Interviewer: How does the starting design sit on its target? It is a nanobody against a proteinase inhibitor I42 chagasin domain-containing protein from Bacteriovoracales.

Target: MHNLKTIIFAFCFTFTSAVLGADTLKLDGGVFDNVDGSAKIEQVKDGQNKVTINLDNLKPNSLYTVWLVNEKPEMSMTGLGSGNYSFQTDSEGNGTYTATINKGELAKWQVLKVVLHPDGNPKNMKNIKSAATGDLTKVQRAAE

Starting nanobody: EVQLVESGGGLVQAGGSLRLSCVASGIDIGNDILAWYRQPPGNERDWVATIFGKGTYYADSVKGRFTVSRDNAKNTLYLQMNSLEPEDTATYYCWDFFKEIWGQGTLVTVSS

This is the structural model for those sequences.
């Protein structure tokens, strides 16, 4: 009786644990030296993933956008989240961005890319720079 | 593999025109962000122009004189350069933003 209840209890807690839906992805600076960052991917209710990005050593007081990219079979891309897909860094060059995305949808994307907009306009592609990149295929995330 | 090959550079007199080409292979350029950069002798590469979708963007120094375009059927990016000035002398590179791949460059020399 207790062993069966314990098994059922552990089984239920294992499947409802938020830790089962969490993973962390390292973000590399590419051409930006010393960029240090991560993307935390958490399973949340209603089949959503919450993606929280933290980056250090970016250009201070600057605007960035966040993108999902596929290189194969053909190049495709979309903004991560809603609105302008953007955040600004503080005077220390630190930035945080949070978005939610359907868990089945996130699983379709290969690359996360953070893009600097030197003129501070998230809709303007003038002289944009790749600031950080992550390989989404290397994280375990809630998939469909 | 993805390759970008520039051509069309040469010697041209100030006030003249030149059209550069960048032929892409291994990638469909119609879905990408593509750019032209230039490197004047002894200097760093400077951004010139970007194309993404139907949008085009230009450095202030070339706006109104240069036009970036593409032909998806030929998988080719173009830079039309008009009213050339000696300060436009540089090696011109095409750049694929998401693949982070450069072409080999084509030299443009504008004589006074």
């Amino acid at each position: 009786m207790h062993n069966l209840k314990t098994i059922i209890f552990a089984f239920c807690f294992t499947f409802t644990s938020a830790v089962l839906g969490a993973d962390t992805l390292k973000l590399d600076g590419g051409v930006f030296d010393n960029v240090d960052g991560s993307a935390k991917i958490e399973q949340v209710k209603d089949g959503q993933n919450k993606v929280t990005i933290n980056l250090d050593n970016l250009k201070p007081n600057s605007l960035y956008t966040v993108w999902l990219v596929n290189e194969k079979p053909e190049m495709s891309m979309t903004g991560l989240g809603s609105g302008n897909y953007s955040f600004q860094t503080d005077s220390e060059g630190n930035g945080t961005y949070t978005a939610t995305i359907n868990k089945g949808e996130l699983a379709k994307w290969q690359v996360l890319k953070v893009v600097l907009h030197p003129d501070g306009n998230p809709k303007n592609m003038k002289n944009i720079k790749s600031a950080a990149t992550g390989d989404l295929t290397k994280v375990q995330r809630a998939a469909e | 593999e993805v390759q970008l090959v520039e051509s069309g550079g040469g010697l041209v007199q100030a006030g003249g025109s030149l059209r550069l080409s960048c032929v892409a292979s291994g990638i469909d350029i119609g879905n990408d962000i593509l750019a032209w950069y230039r490197q004047p002798p002894g200097n760093e590469r400077d951004w010139v122009a970007t194309i993404f979708g139907k949008g085009t963007y230009y450095a202030d120094s070339v706006k109104g004189r240069f036009t970036v375009s593409r032909d998806n059927a030929k998988n080719t990016l173009y830079l039309q350069m008009n009213s050339l000035e000696p300060e436009d002398t540089a090696t011109y590179y095409c750049w694929d933003f998401f693949k982070e791949i450069w072409g080999q460059g084509t030299l443009v020399t504008v004589s006074s």

Designer: Its CDR3 loop lies across the target's strands, with charged residues reaching target E71 and K113. CDR1 rests on target M75, while CDR2 and some framework meet the target's N124 to N127 loop. Numbering is sequential along each chain, not by an antibody scheme. None of these binders has been made or tested, so structures and outcomes alike are predictions.

Interviewer: The first candidate is Y57L, replacing a CDR2 tyrosine that lies against target N124, M125 and K126. What's the verdict?

Designer: Unfavourable, with far weaker predicted binding, so the starting design remains the incumbent. The variant cannot be placed reliably, but leucine may lack the broad, flat face needed to cover that loop.

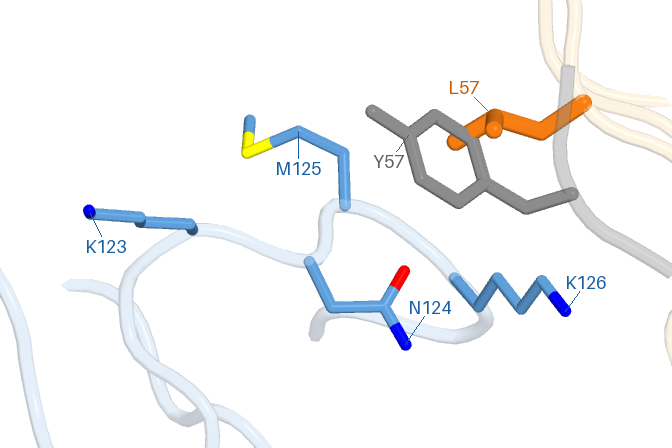
Binder Y57L beside target K123 to K126, with the old side chain gray, the new one orange and target residues blue. The close-ups each come from a single predicted structure, whose polar contacts are dashed; the discussion ignores those that don't recur across predictions.

Interviewer: In CDR1, N31 touches target M75. Is the N31Y variant a weaker or stronger partner?

Designer: Much weaker, the prediction suggests. No dependable pose emerges, so I can only infer that a bulky ring fits poorly beside that methionine.

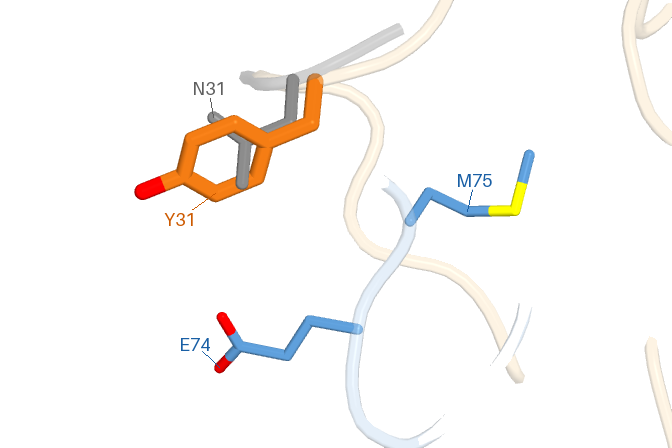
Binder N31Y with target E74 and M75.

Interviewer: In CDR3, F98 nestles among target V69, M75, M77 and K113. Should F98L be considered a downgrade from the incumbent?

Designer: Yes, a large predicted downgrade, with an uncertain pose. Leucine is still hydrophobic, so this mostly nonpolar patch probably also requires the ring's reach and shape.

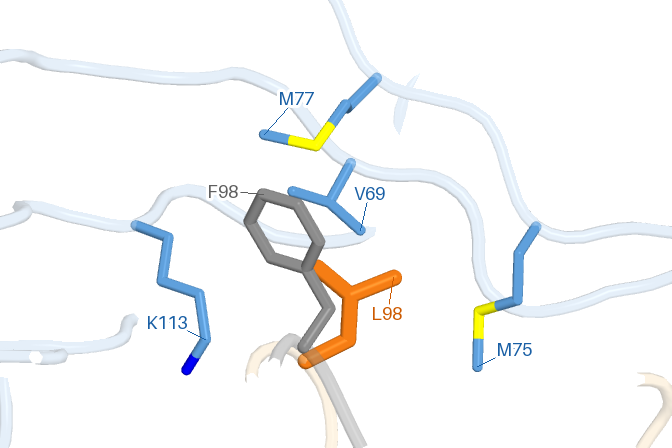
Binder F98L with target V69, M75, M77 and K113.

Interviewer: Also in CDR3, E100 forms a salt bridge with target K113, and touches and hydrogen-bonds to target S130. Is E100W better, worse or the same?

Designer: Worse, as modelled, and its contacts are unclear. Tryptophan cannot pair with the lysine's charge, which is a plausible cause.

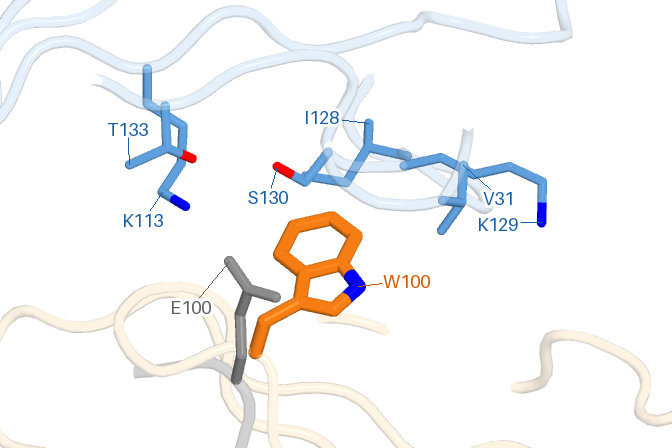
Binder E100W with target residues including V31, K113 and S130.

Interviewer: F97, in the same loop, rests against target V115, I128, K129 and S130. What's the verdict on F97H?

Designer: Very unfavourable, with much weaker computed binding. There is no trustworthy pose, but polar histidine presumably suits the target's valine and isoleucine poorly.

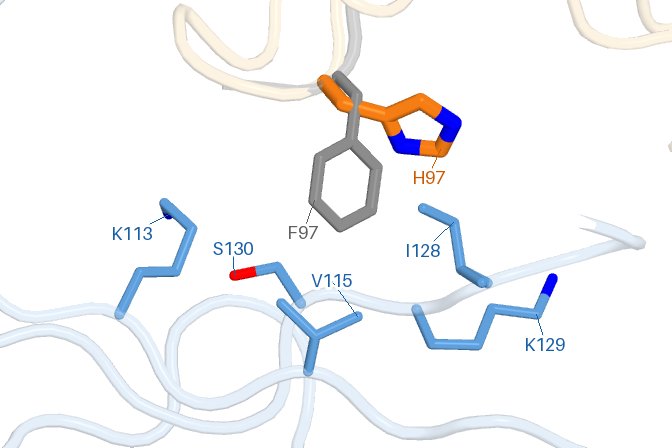
Binder F97H laid onto the earlier design's pose, with target K113, V115 and I128 to S130.

Interviewer: The binder's G30, in CDR1, makes no consistent contact. Does G30K give a weaker or stronger partner?

Designer: Stronger, it appears from the prediction, and this candidate becomes the incumbent. The lysine only grazes target E74. Its positive charge may nevertheless help, since that glutamate lies near the binder's similarly negative D28.

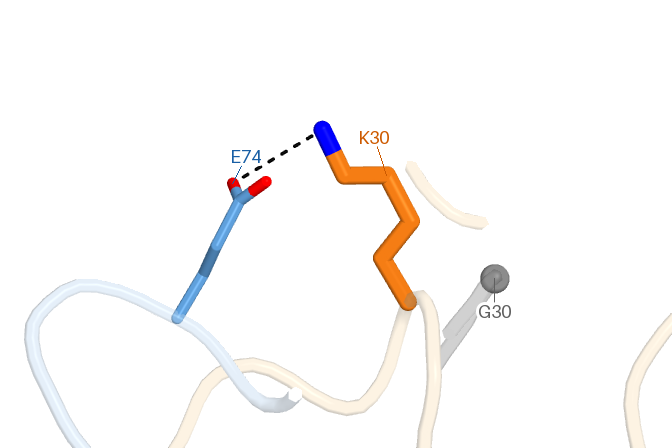
Binder G30K with target E74.

Interviewer: With K30 in place, binder N31 touches target M75 and hydrogen-bonds to its backbone. Would N31G count as a downgrade?

Designer: Yes, a predicted downgrade. Glycine hardly reaches the methionine, the hydrogen bond goes, and binder K99 stops packing against target E71. A compact polar side chain seems to secure this edge of the interface.

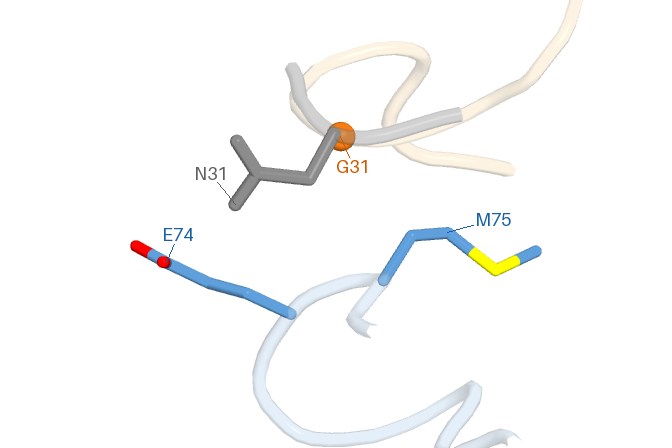
Binder N31G with target E74 and M75.

Interviewer: Back to binder F98, among target V69, M75, M77 and K113. Is F98M better, worse or the same as the incumbent?

Designer: Worse, by prediction. Methionine keeps target V69 and K113 but misses both target methionines. Binder N31 also loses its hold on target M75, and binder I33 on target I128. The ring may help seat CDR1 as well as fill its own site.

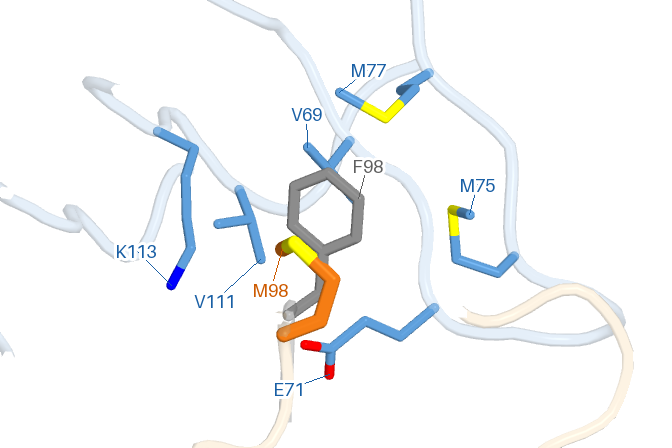
Binder F98M with target residues including V69, M75, M77 and K113.

Interviewer: Binder K30 just brushes target E74. What's the verdict on K30N?

Designer: Unfavourable, with weaker binding expected. Asparagine does hydrogen-bond to that glutamate, but it is uncharged. I infer that positive charge matters more here than direct contact.

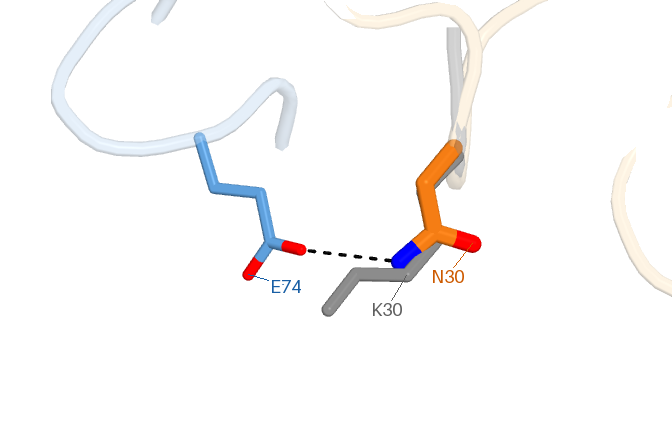
Binder K30N with target E74.

Interviewer: Binder Y57 still covers target N124, M125 and K126. Is the Y57W variant a weaker or stronger partner?

Designer: Stronger, as modelled, so the incumbent is now G30K+Y57W. Tryptophan meets the same residues. Its larger aromatic face probably covers them more fully, which also fits leucine's poor showing.

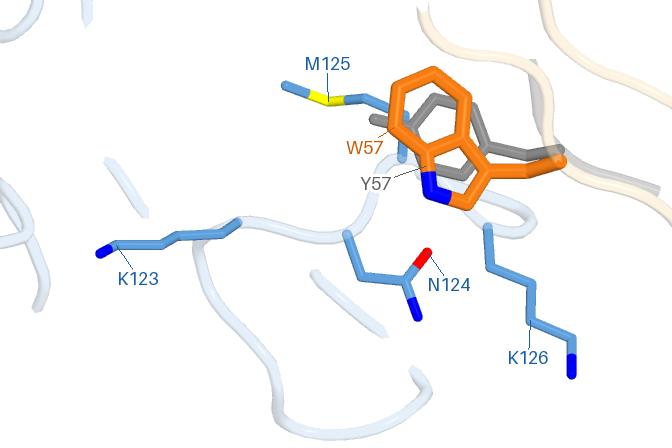
Binder Y57W with target K123 to K126.

Interviewer: In this incumbent, K30 has no persistent contact with the target. Should we consider K30R a downgrade?

Designer: No, essentially a lateral move in predicted binding, so lysine stays. Arginine forms a salt bridge with target E74, yet gains no clear advantage. Either positive side chain seems to serve.

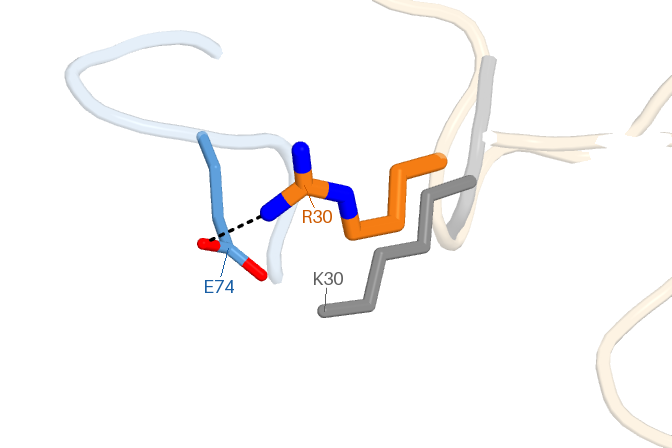
Binder K30R with target E74.

Interviewer: F97G removes the binder side chain lying on target V115, I128, K129 and S130. Is that better, worse or the same?

Designer: Far worse, the prediction says. Glycine only skims target S130, and the nanobody shifts. Binder I33 leaves target M77, and binder E100 loses its salt bridge to target K113. Some nonpolar bulk here probably keeps the surrounding contacts aligned.

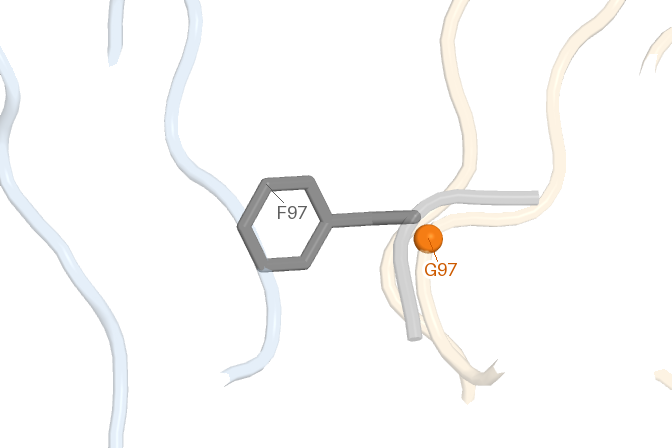
Binder F97G, with the old binder laid onto the new pose and no target residue near enough to draw.

Interviewer: In CDR2, Y58 makes only glancing contact with target K126. What's the verdict on Y58V?

Designer: Neutral. Predicted binding is about the same, and tyrosine stays. Valine touches that lysine just as lightly, suggesting this position contributes little.

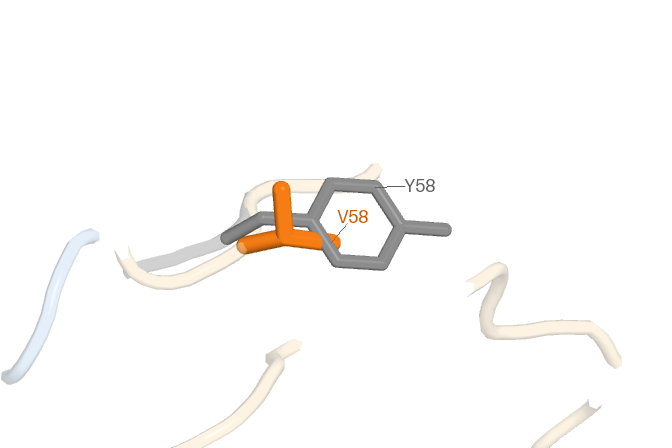
Binder Y58V, with no target residue near enough to draw.

Interviewer: Binder F98 sits among target V69, M75, M77 and K113, and its backbone hydrogen-bonds to that lysine. Is the F98G candidate a weaker or stronger partner?

Designer: Far weaker, it appears from the modelling, and no convincing arrangement on the target emerges. Having no side chain, glycine presumably leaves the nonpolar patch uncovered and makes the loop more flexible. Together with leucine and methionine, this points to a need for the ring itself.

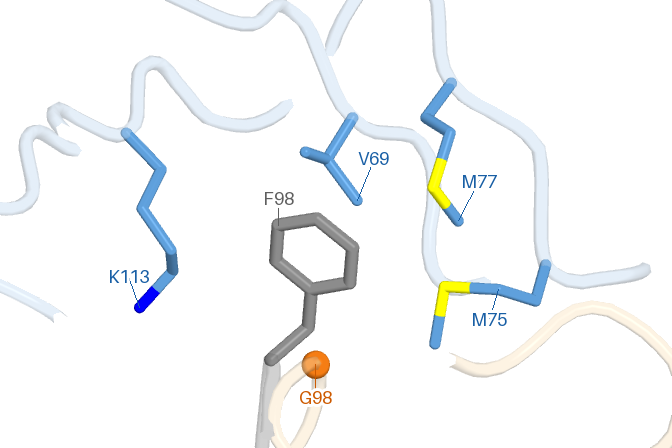
Binder F98G laid onto the earlier design's pose, with target V69, M75, M77 and K113.

Interviewer: Take binder F97 again, against target V115, I128, K129 and S130. Should F97V be considered a downgrade from the incumbent?

Designer: No, a predicted upgrade, and the substitution joins the incumbent. Valine itself rests only on target I128. Elsewhere, binder Y37 gains a hydrogen bond to target N127, binder F98 reaches target V115, and binder E100 settles against target S130, although binder K99 loses its salt bridge to target E71. Valine may supply the nonpolar contact that histidine and glycine cannot, while letting its neighbours move closer than phenylalanine does.

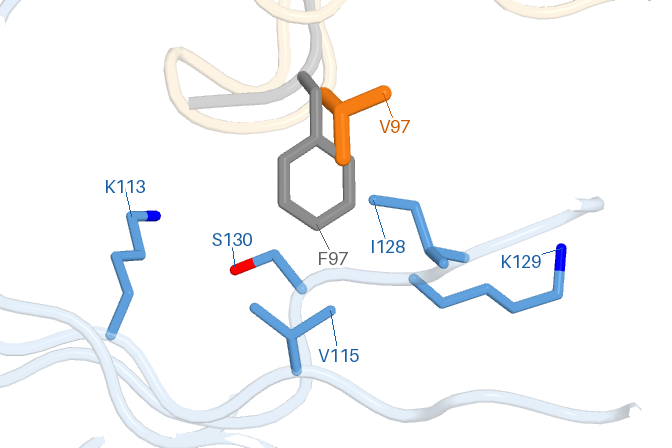
Binder F97V with target K113, V115 and I128 to S130.

Interviewer: Which design comes out best overall?

Designer: G30K+Y57W+F97V, with one substitution in each CDR. It is predicted to bind far better than the starting nanobody, and its interface is modelled with confidence. In this complex, binder K30 does form a salt bridge with target E74.

Final nanobody: EVQLVESGGGLVQAGGSLRLSCVASGIDIKNDILAWYRQPPGNERDWVATIFGKGTWYADSVKGRFTVSRDNAKNTLYLQMNSLEPEDTATYYCWDVFKEIWGQGTLVTVSS

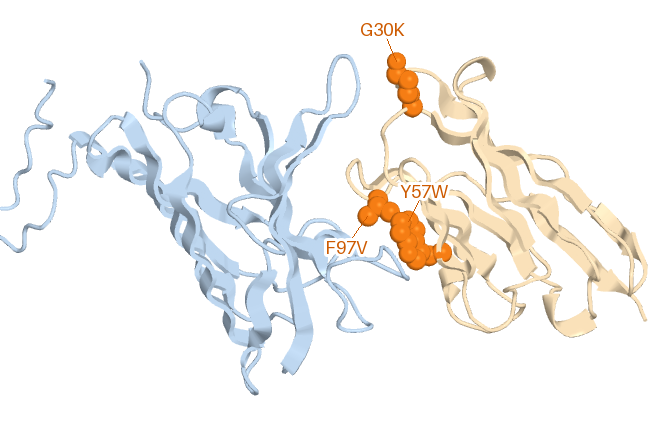
The whole final complex, with the target pale blue, the binder pale orange and the side chains of G30K+Y57W+F97V as orange spheres.

Interviewer: So what does this target want from a binder?

Designer: The predictions favour an interface centred on CDR3. Phenylalanine at binder position 98 covers the patch formed by target W67, V69, M75, M77, K113 and V115. Beside it, position 97 does best with a compact nonpolar side chain against target I128, and position 100 with a glutamate that pairs with target K113 and hydrogen-bonds to target S130.

Around that centre, they favour a broad aromatic at binder position 57, over target M125 and K126, with tryptophan ahead of tyrosine. In CDR1, they prefer asparagine at 31, holding the backbone of target M75, and a positive charge at 30, either lysine or arginine, near target E74. Binder position 58 accepts tyrosine or valine.

Interviewer: And what should a binder avoid?

Designer: The predictions argue against giving up the ring at 98 or 57, even for another hydrophobic side chain. They also disfavour histidine or glycine at 97, tryptophan in place of the charge at 100, a bulky or absent side chain at 31, and an uncharged residue at 30. Each substitution is best judged by the whole interface: valine at 97 touches less of the target than phenylalanine, yet gives stronger predicted binding, apparently because the residues around it fit better.